The target was a DUF2624 domain-containing protein from Bacillaceae.

Target sequence: MKIVQQIVNKKVNNITPKELLKYSKQYNIPITDQQAHTLVSVIRQQPVNIYNLEERRNLIKQIAQVTDRETARRVNELFQQLM

Starting minibinder: SEEIERFKRMMDRFLEAVKRRAKEAENSGGGEEAYRAILLIGLILLAALFEALKYLEEEERKKNQ

Computed backbone of the complex, before any changes:
């Protein structure tokens, strides 16, 4: 399980907008190039261990600043499902 | 293997959760912007799960050699 967590963290912290657009096409979830770049840039500014509570809280706070508090709450629920 | 199939089932459930939470946020006043933001973040997490799945599949191949 720790190896899987390390892989997840590494991918989250190194995801590129190109990879995001690829997955969006694969799953038929259309996103714009600007949307992909904006969120990737937030993650890249402060690499995160999503399994660490304080680091995850900080990421959620930054997401709320770029979006809104309700959106950030729903995103936090997604992170919690990975726990 | 059972581990890999369980992981794939979890990934399917996660994708459905992403769609549901994005829809809930859209319906509660966040609009299309909230919908897209949640889908985007869900895609990042799904991509990470896919990388983990590739690792698990490779480990199973090593055990079968």
């Amino acid at each position: 399980m720790k190896i899987v967590q390390q892989i997840v963290n590494k991918k989250v912290n190194n995801i590129t907008p190109k990879e995001l657009l690829k997955y969006s096409k694969q799953y038929n979830i259309p996103i714009t190039d600007q949307q992909a770049h904006t969120l990737v840039s937030v993650i890249r500014q402060q690499p995160v261990n999503i399994y660490n509570l304080e680091e995850r809280r900080n990421l959620i706070k930054q997401i709320a600043q770029v979006t809104d508090r309700e959106t950030a709450r729903r995103v936090n629920e997604l992170f919690q499902q990975l726990m | 293997s059972e581990e890999i199939e369980r992981f794939k089932r979890m990934m399917d459930r996660f994708l459905e959760a992403v769609k549901r939470r994005a829809k809930e946020a859209e319906n509660s006043g966040g609009g299309e912007e909230a919908y897209r933001a949640i889908l985007l973040i869900g895609l990042i997490l799904l991509a990470a799960l896919f990388e983990a799945l590739k690792y698990l599949e490779e480990e199973e191949r090593k055990k079968n050699q």

All structures and binding effects described here were computed, and none was measured.

The first candidate, A47W with A48W, underperformed the starting design by a wide margin in silico. In the binder's second helix, Ala47 had rested against target Tyr23, and Ala48 against target Val8 and Lys11. The mutant could not be placed reliably, perhaps because such close quarters left no room for two tryptophans.

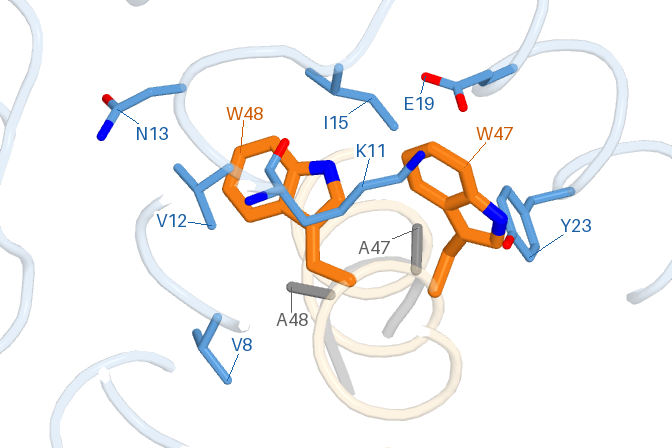
A47W and A48W overlaid on the earlier pose near target Val8, Lys11 and Tyr23, with old side chains gray, new ones orange and target residues blue. Only one of the repeated predictions is pictured each time, with dashes for its possible hydrogen bonds; the discussion ignores those that don't recur across predictions.

A25G, A34E, G42D and L45A together fell far below the baseline in silico, with no dependable binding mode. Binder Leu45 had met target Phe79 and Leu82, while the other positions only grazed the target. Shortening that leucine and putting a charge beside target Leu78 were both plausible costs.

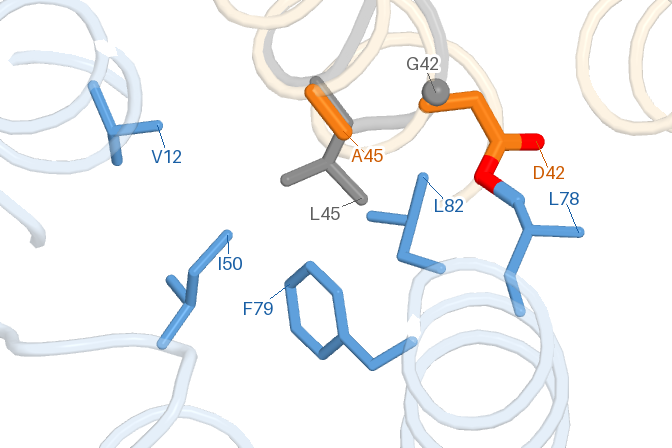
L45A and G42D near target Leu78, Phe79 and Leu82.

S28E, in the first helix, underperformed in silico. The serine had made no lasting contact, and the glutamate only brushed target Arg74. Binder Arg21 gained contact with that arginine, but Val18, Ile38 and Leu40 lost theirs with target Leu78, Arg74 and Gln35, respectively.

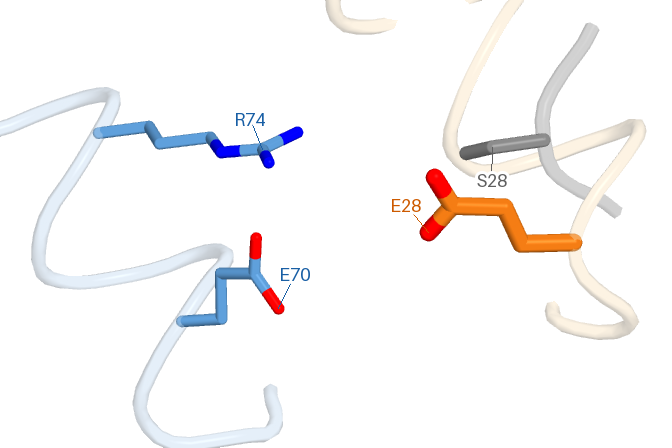
S28E beside target Glu70 and Arg74.

With E24R, the design underperformed badly in silico. Binder Glu24 had formed a salt bridge with target Arg74, whereas the arginine hardly reached it. The reversal probably replaced attraction with repulsion.

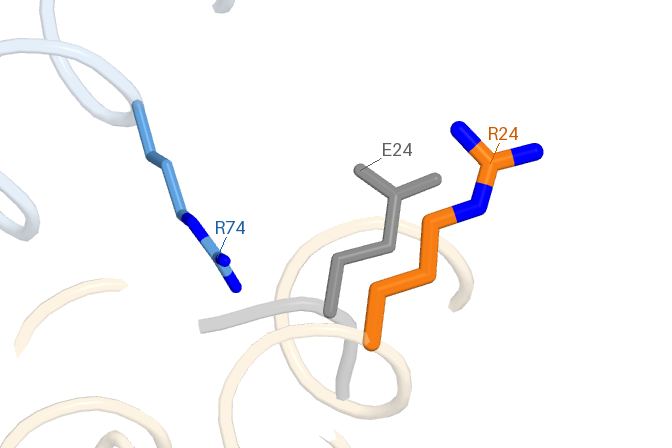
E24R and target Arg74.

Combining V18A, R21Y, R36W and A48N also underperformed heavily in silico, leaving the complex uncertain. Binder Val18 had covered target Leu78, Arg21 had paired with target Glu77, Arg36 had hydrogen-bonded to the backbone of target Pro30, and Ala48 had sat against target Val8 and Lys11. No single mutation could be blamed.

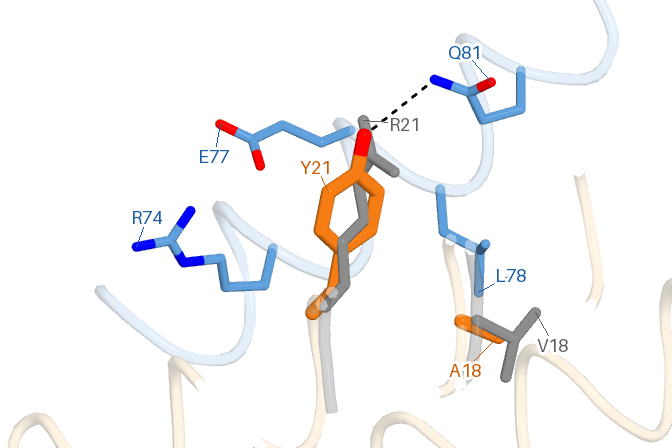
R21Y and V18A near target Glu77 and Leu78.

L43K alone was enough to underperform severely in silico. Binder Leu43 had nestled among target Tyr23, Ser24, Tyr27, Ile29 and Ile31. Lysine gave no trustworthy placement, presumably because burying a charge in this largely aromatic and aliphatic pocket was too costly.

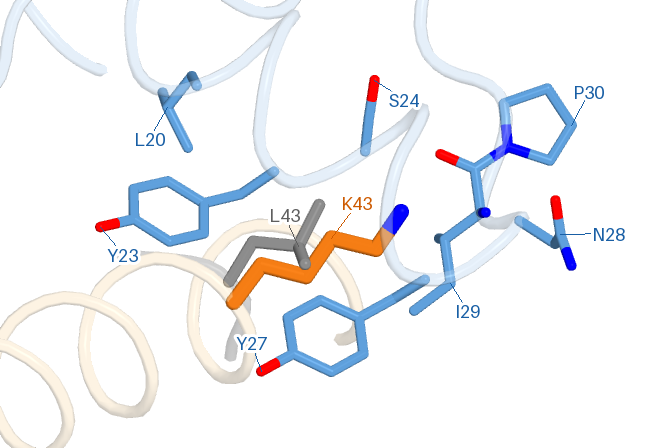
L43K overlaid on the earlier pose among target Tyr23, Ser24, Tyr27 and Ile29.

The candidate carrying L56F underperformed in silico. Late in the second helix, phenylalanine turned a glancing contact with target Val4 into a firm one, and binder Leu15 gained target Ile29. These added contacts did not explain the decline.

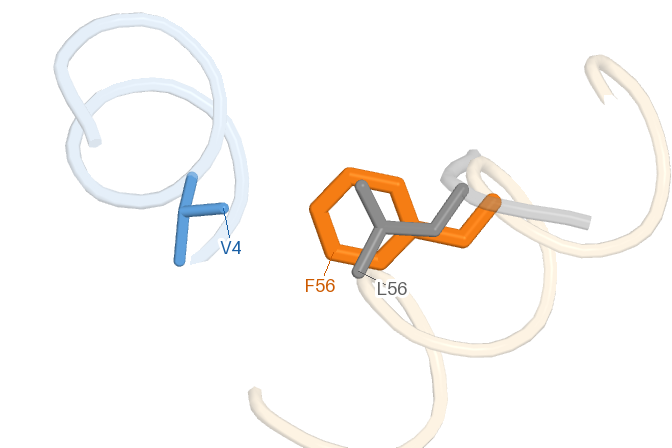
L56F beside target Val4.

D12P with E51D tied the baseline in silico and was not kept. Binder position 12 stayed clear of the target. Glu51 had lain against target Ile7 and Lys11; the shorter aspartate gave up Ile7 but formed a salt bridge with Lys11, possibly an even trade.

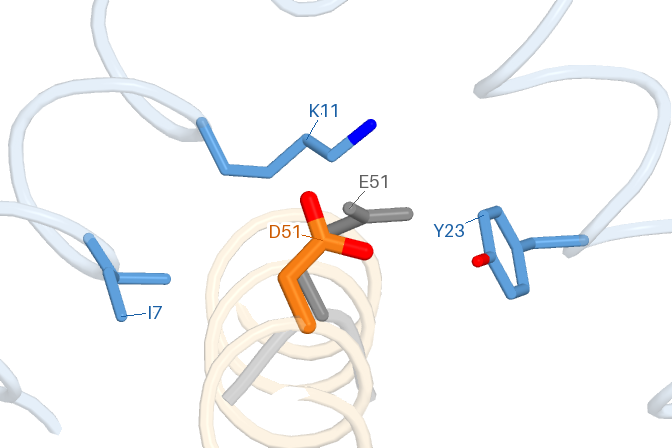
E51D with target Ile7, Lys11 and Tyr23.

F14Y, L46F, F50V and A52Y jointly underperformed by a long way in silico. Binder Phe14 had contacted target Leu78, Gln81 and Leu82, while Leu46 and Phe50 had met target Tyr27 and Tyr23, and Ala52 had skimmed target Val4, Ile7 and Val8. Reshaping so much of this mostly nonpolar surface may have spoiled the fit, as no convincing complex emerged.

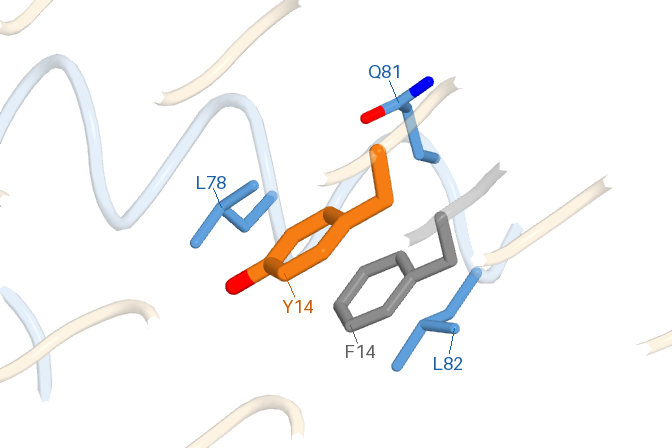
F14Y overlaid on the earlier pose near target Leu78, Gln81 and Leu82.

R21E outperformed the starting design in silico and became the baseline. Binder Arg21 had bridged to target Glu77; the glutamate paired with target Arg74 instead, while keeping contact with Leu78. Since binder Glu24 already engaged Arg74, a second acid probably suited this spot better than a competing positive charge.

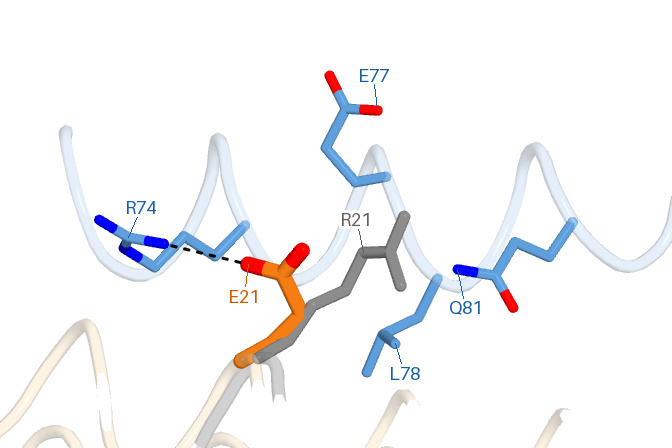
R21E with target Arg74, Glu77 and Leu78.

The set L15G, A37L, A48V and Y55K sharply underperformed the new baseline in silico, and its placement was unreliable. Binder Leu15 had lightly touched target Tyr27 and Ile29, and Ala37 target Thr67 and Thr71. Ala48 had fitted against target Val8 and Lys11, and Tyr55 against target Ile3 and Ile7. Crowding at the alanines, a helix-weakening glycine or the lost aromatic ring could each have contributed.

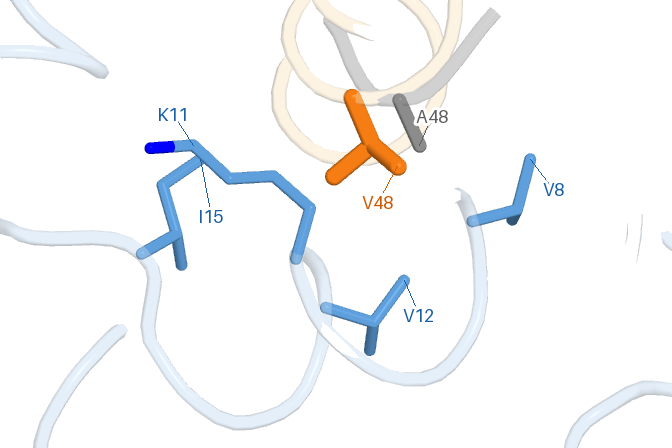
A48V among target Val8, Lys11, Val12 and Ile15.

Pairing K19F with E51D outperformed the baseline in silico, and both were carried forward. Binder Lys19 had lacked a stable partner, but phenylalanine reached target Ile29. Asp51 again traded target Ile7 for a salt bridge with Lys11, and binder Ala17 gained target Gln81. Because the earlier pairing with E51D had been neutral, the new hydrophobic contact seemed the likelier source, though K19F was not tested alone.

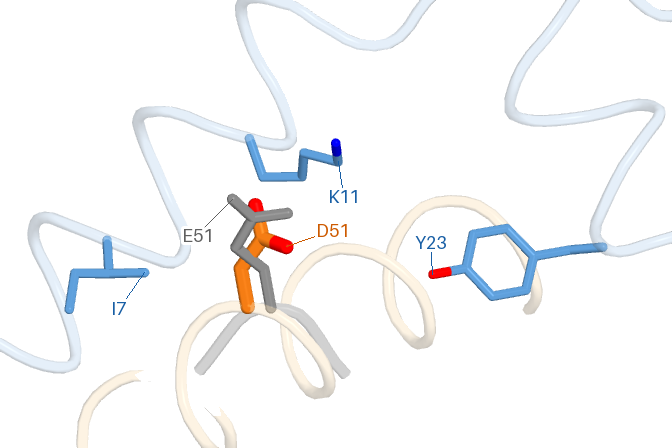
E51D alongside target Ile7 and Lys11.

F14H plus L45Q underperformed in silico. Binder His14 kept target Leu78 and Leu82 but lost Gln81, while Gln45 retained target Phe79 and Leu82 and added Leu78. Binder Ala17 and Ile44 also lost contacts, although Ile41 gained one. The patch stayed covered, but polar side chains were probably poorer partners for its greasy surface.

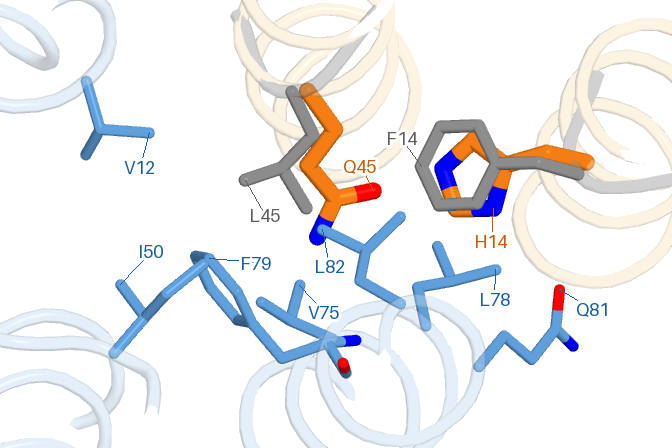
L45Q and F14H near target Leu78, Phe79 and Leu82.

In silico, L15M with A37Q underperformed drastically and produced no credible arrangement. Binder Leu15 had leaned on target Tyr27, and Ala37 had sat at the fringe of target Leu39, Thr67 and Thr71. Methionine is a fairly conservative substitute, so crowding by the glutamine was a reasonable but unproven explanation.

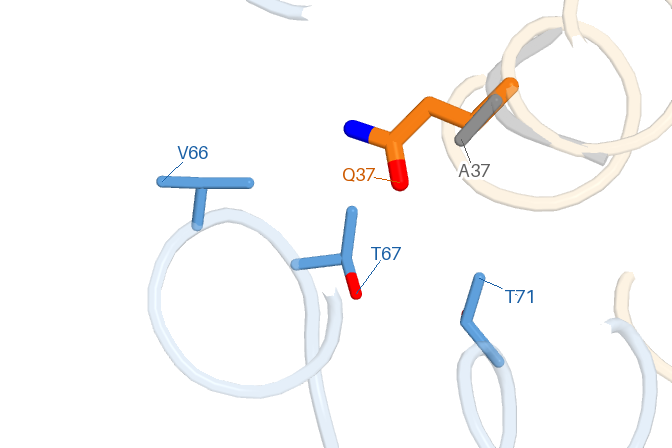
A37Q overlaid on the earlier pose near target Val66, Thr67 and Thr71.

The single mutation L39R underperformed in silico. The arginine kept the leucine's contact with target Ile29 and added a hydrogen bond to the backbone of target Pro30. Although binder Leu43 gained target Ile31, Ile41 lost target Leu39 and Ile44 lost target Leu20 and Ile43. The new bond apparently did not repay the looser core.

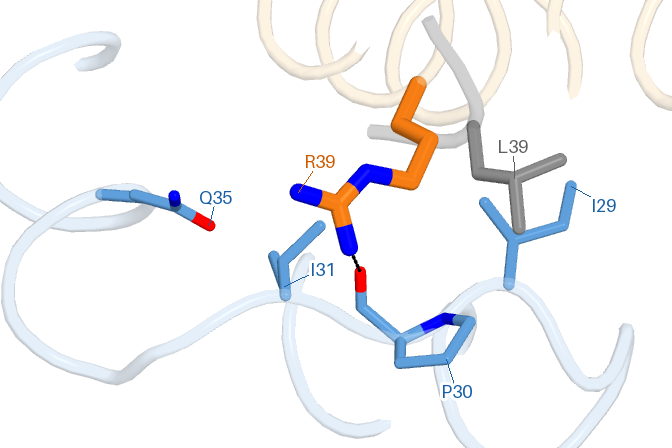
L39R near target Ile29, Pro30 and Ile31.

F14Y together with A25K underperformed by a large margin in silico. Binder Tyr14 held only target Leu82, giving up Leu78 and Gln81. Where Ala25 had grazed target Arg74, lysine formed a salt bridge with target Asp68 and a hydrogen bond to Thr71. Other contacts came and went, with binder Val18 leaving target Leu78 and Ile38 leaving Arg74, suggesting an unfavorable shift that either mutation might have caused.

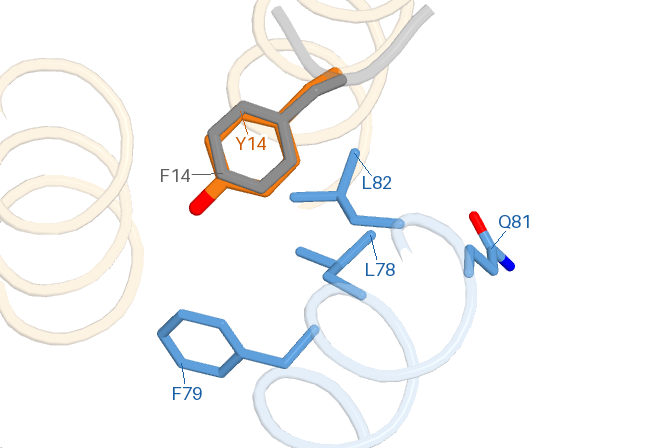
F14Y near target Leu78, Gln81 and Leu82.

A candidate with A17V, E26L, R36V and L43F outperformed the baseline in silico and replaced it. Binder Val17 stayed against target Gln81, and position 26 remained out of contact. Val36 gave up the arginine's hydrogen bond to target Pro30 but lay against Ile31 and Gln35. Phe43 kept target Tyr23 and Ser24 while exchanging Leu20 and Ile29 for Tyr27 and Ile31, and binder Phe19 moved from Ile29 to Tyr27. Fuller nonpolar packing around the tyrosines may have helped, but the credit could not be divided.

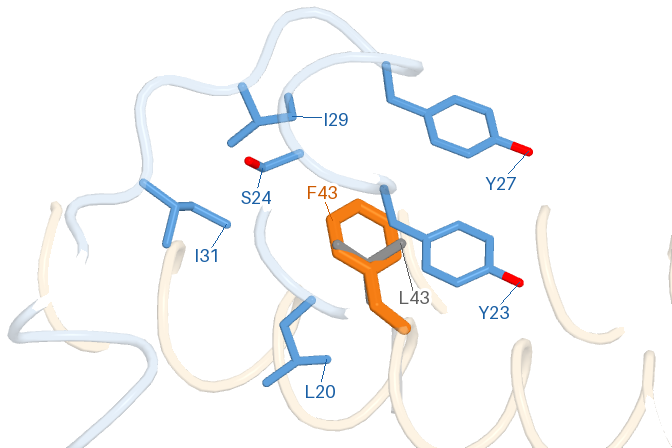
L43F among target Tyr23, Ser24, Tyr27 and Ile31.

L39F performed on a par with the baseline in silico and was not adopted. Phenylalanine met target Ile29 just as leucine had; binder Phe43 gained Ile29, while Ile38 lost target Thr71. The larger ring seemed tolerated without adding anything.

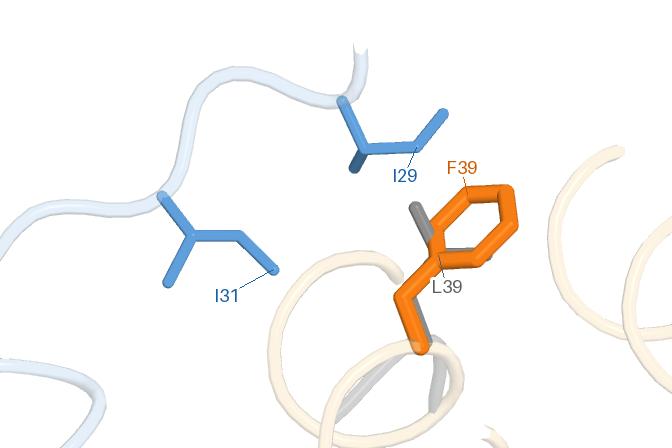
L39F beside target Ile29 and Ile31.

The best design carried A17V, K19F, R21E, E26L, R36V, L43F and E51D. It far outperformed the starting design in silico, and its interface was predicted with confidence.

Final sequence: SEEIERFKRMMDRFLEVVFREAKEALNSGGGEEAYVAILLIGFILLAALFDALKYLEEEERKKNQ

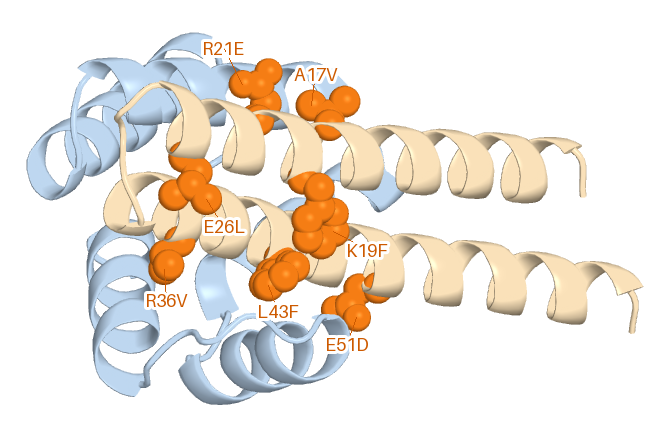
The final complex, with the target pale blue, the binder pale orange and side chains that differ from the start as orange spheres.

For this target, the predictions favored a hydrophobic core along the binder's second helix. Leu40, Ile41 and Ile44 carried much of it, while position 43 suited leucine or phenylalanine against target Tyr23 and Tyr27, with Phe19 alongside. Position 39 accepted either of those side chains against target Ile29. Binder Phe14, Val18 and Leu45 covered the patch formed by target Leu78, Phe79 and Leu82. At the edges, the predictions favored acids at binder positions 21 and 24 facing target Arg74, and were compatible with aspartate at 51 facing target Lys11.

They disfavored positive charges at binder positions 24, 39 and 43. On weaker evidence from combined mutations, they also argued against polar replacements at 14 and 45 and against enlarging the alanines at 37, 47 and 48. An extra contact or hydrogen bond did not by itself improve predicted binding, particularly when existing hydrophobic packing was lost.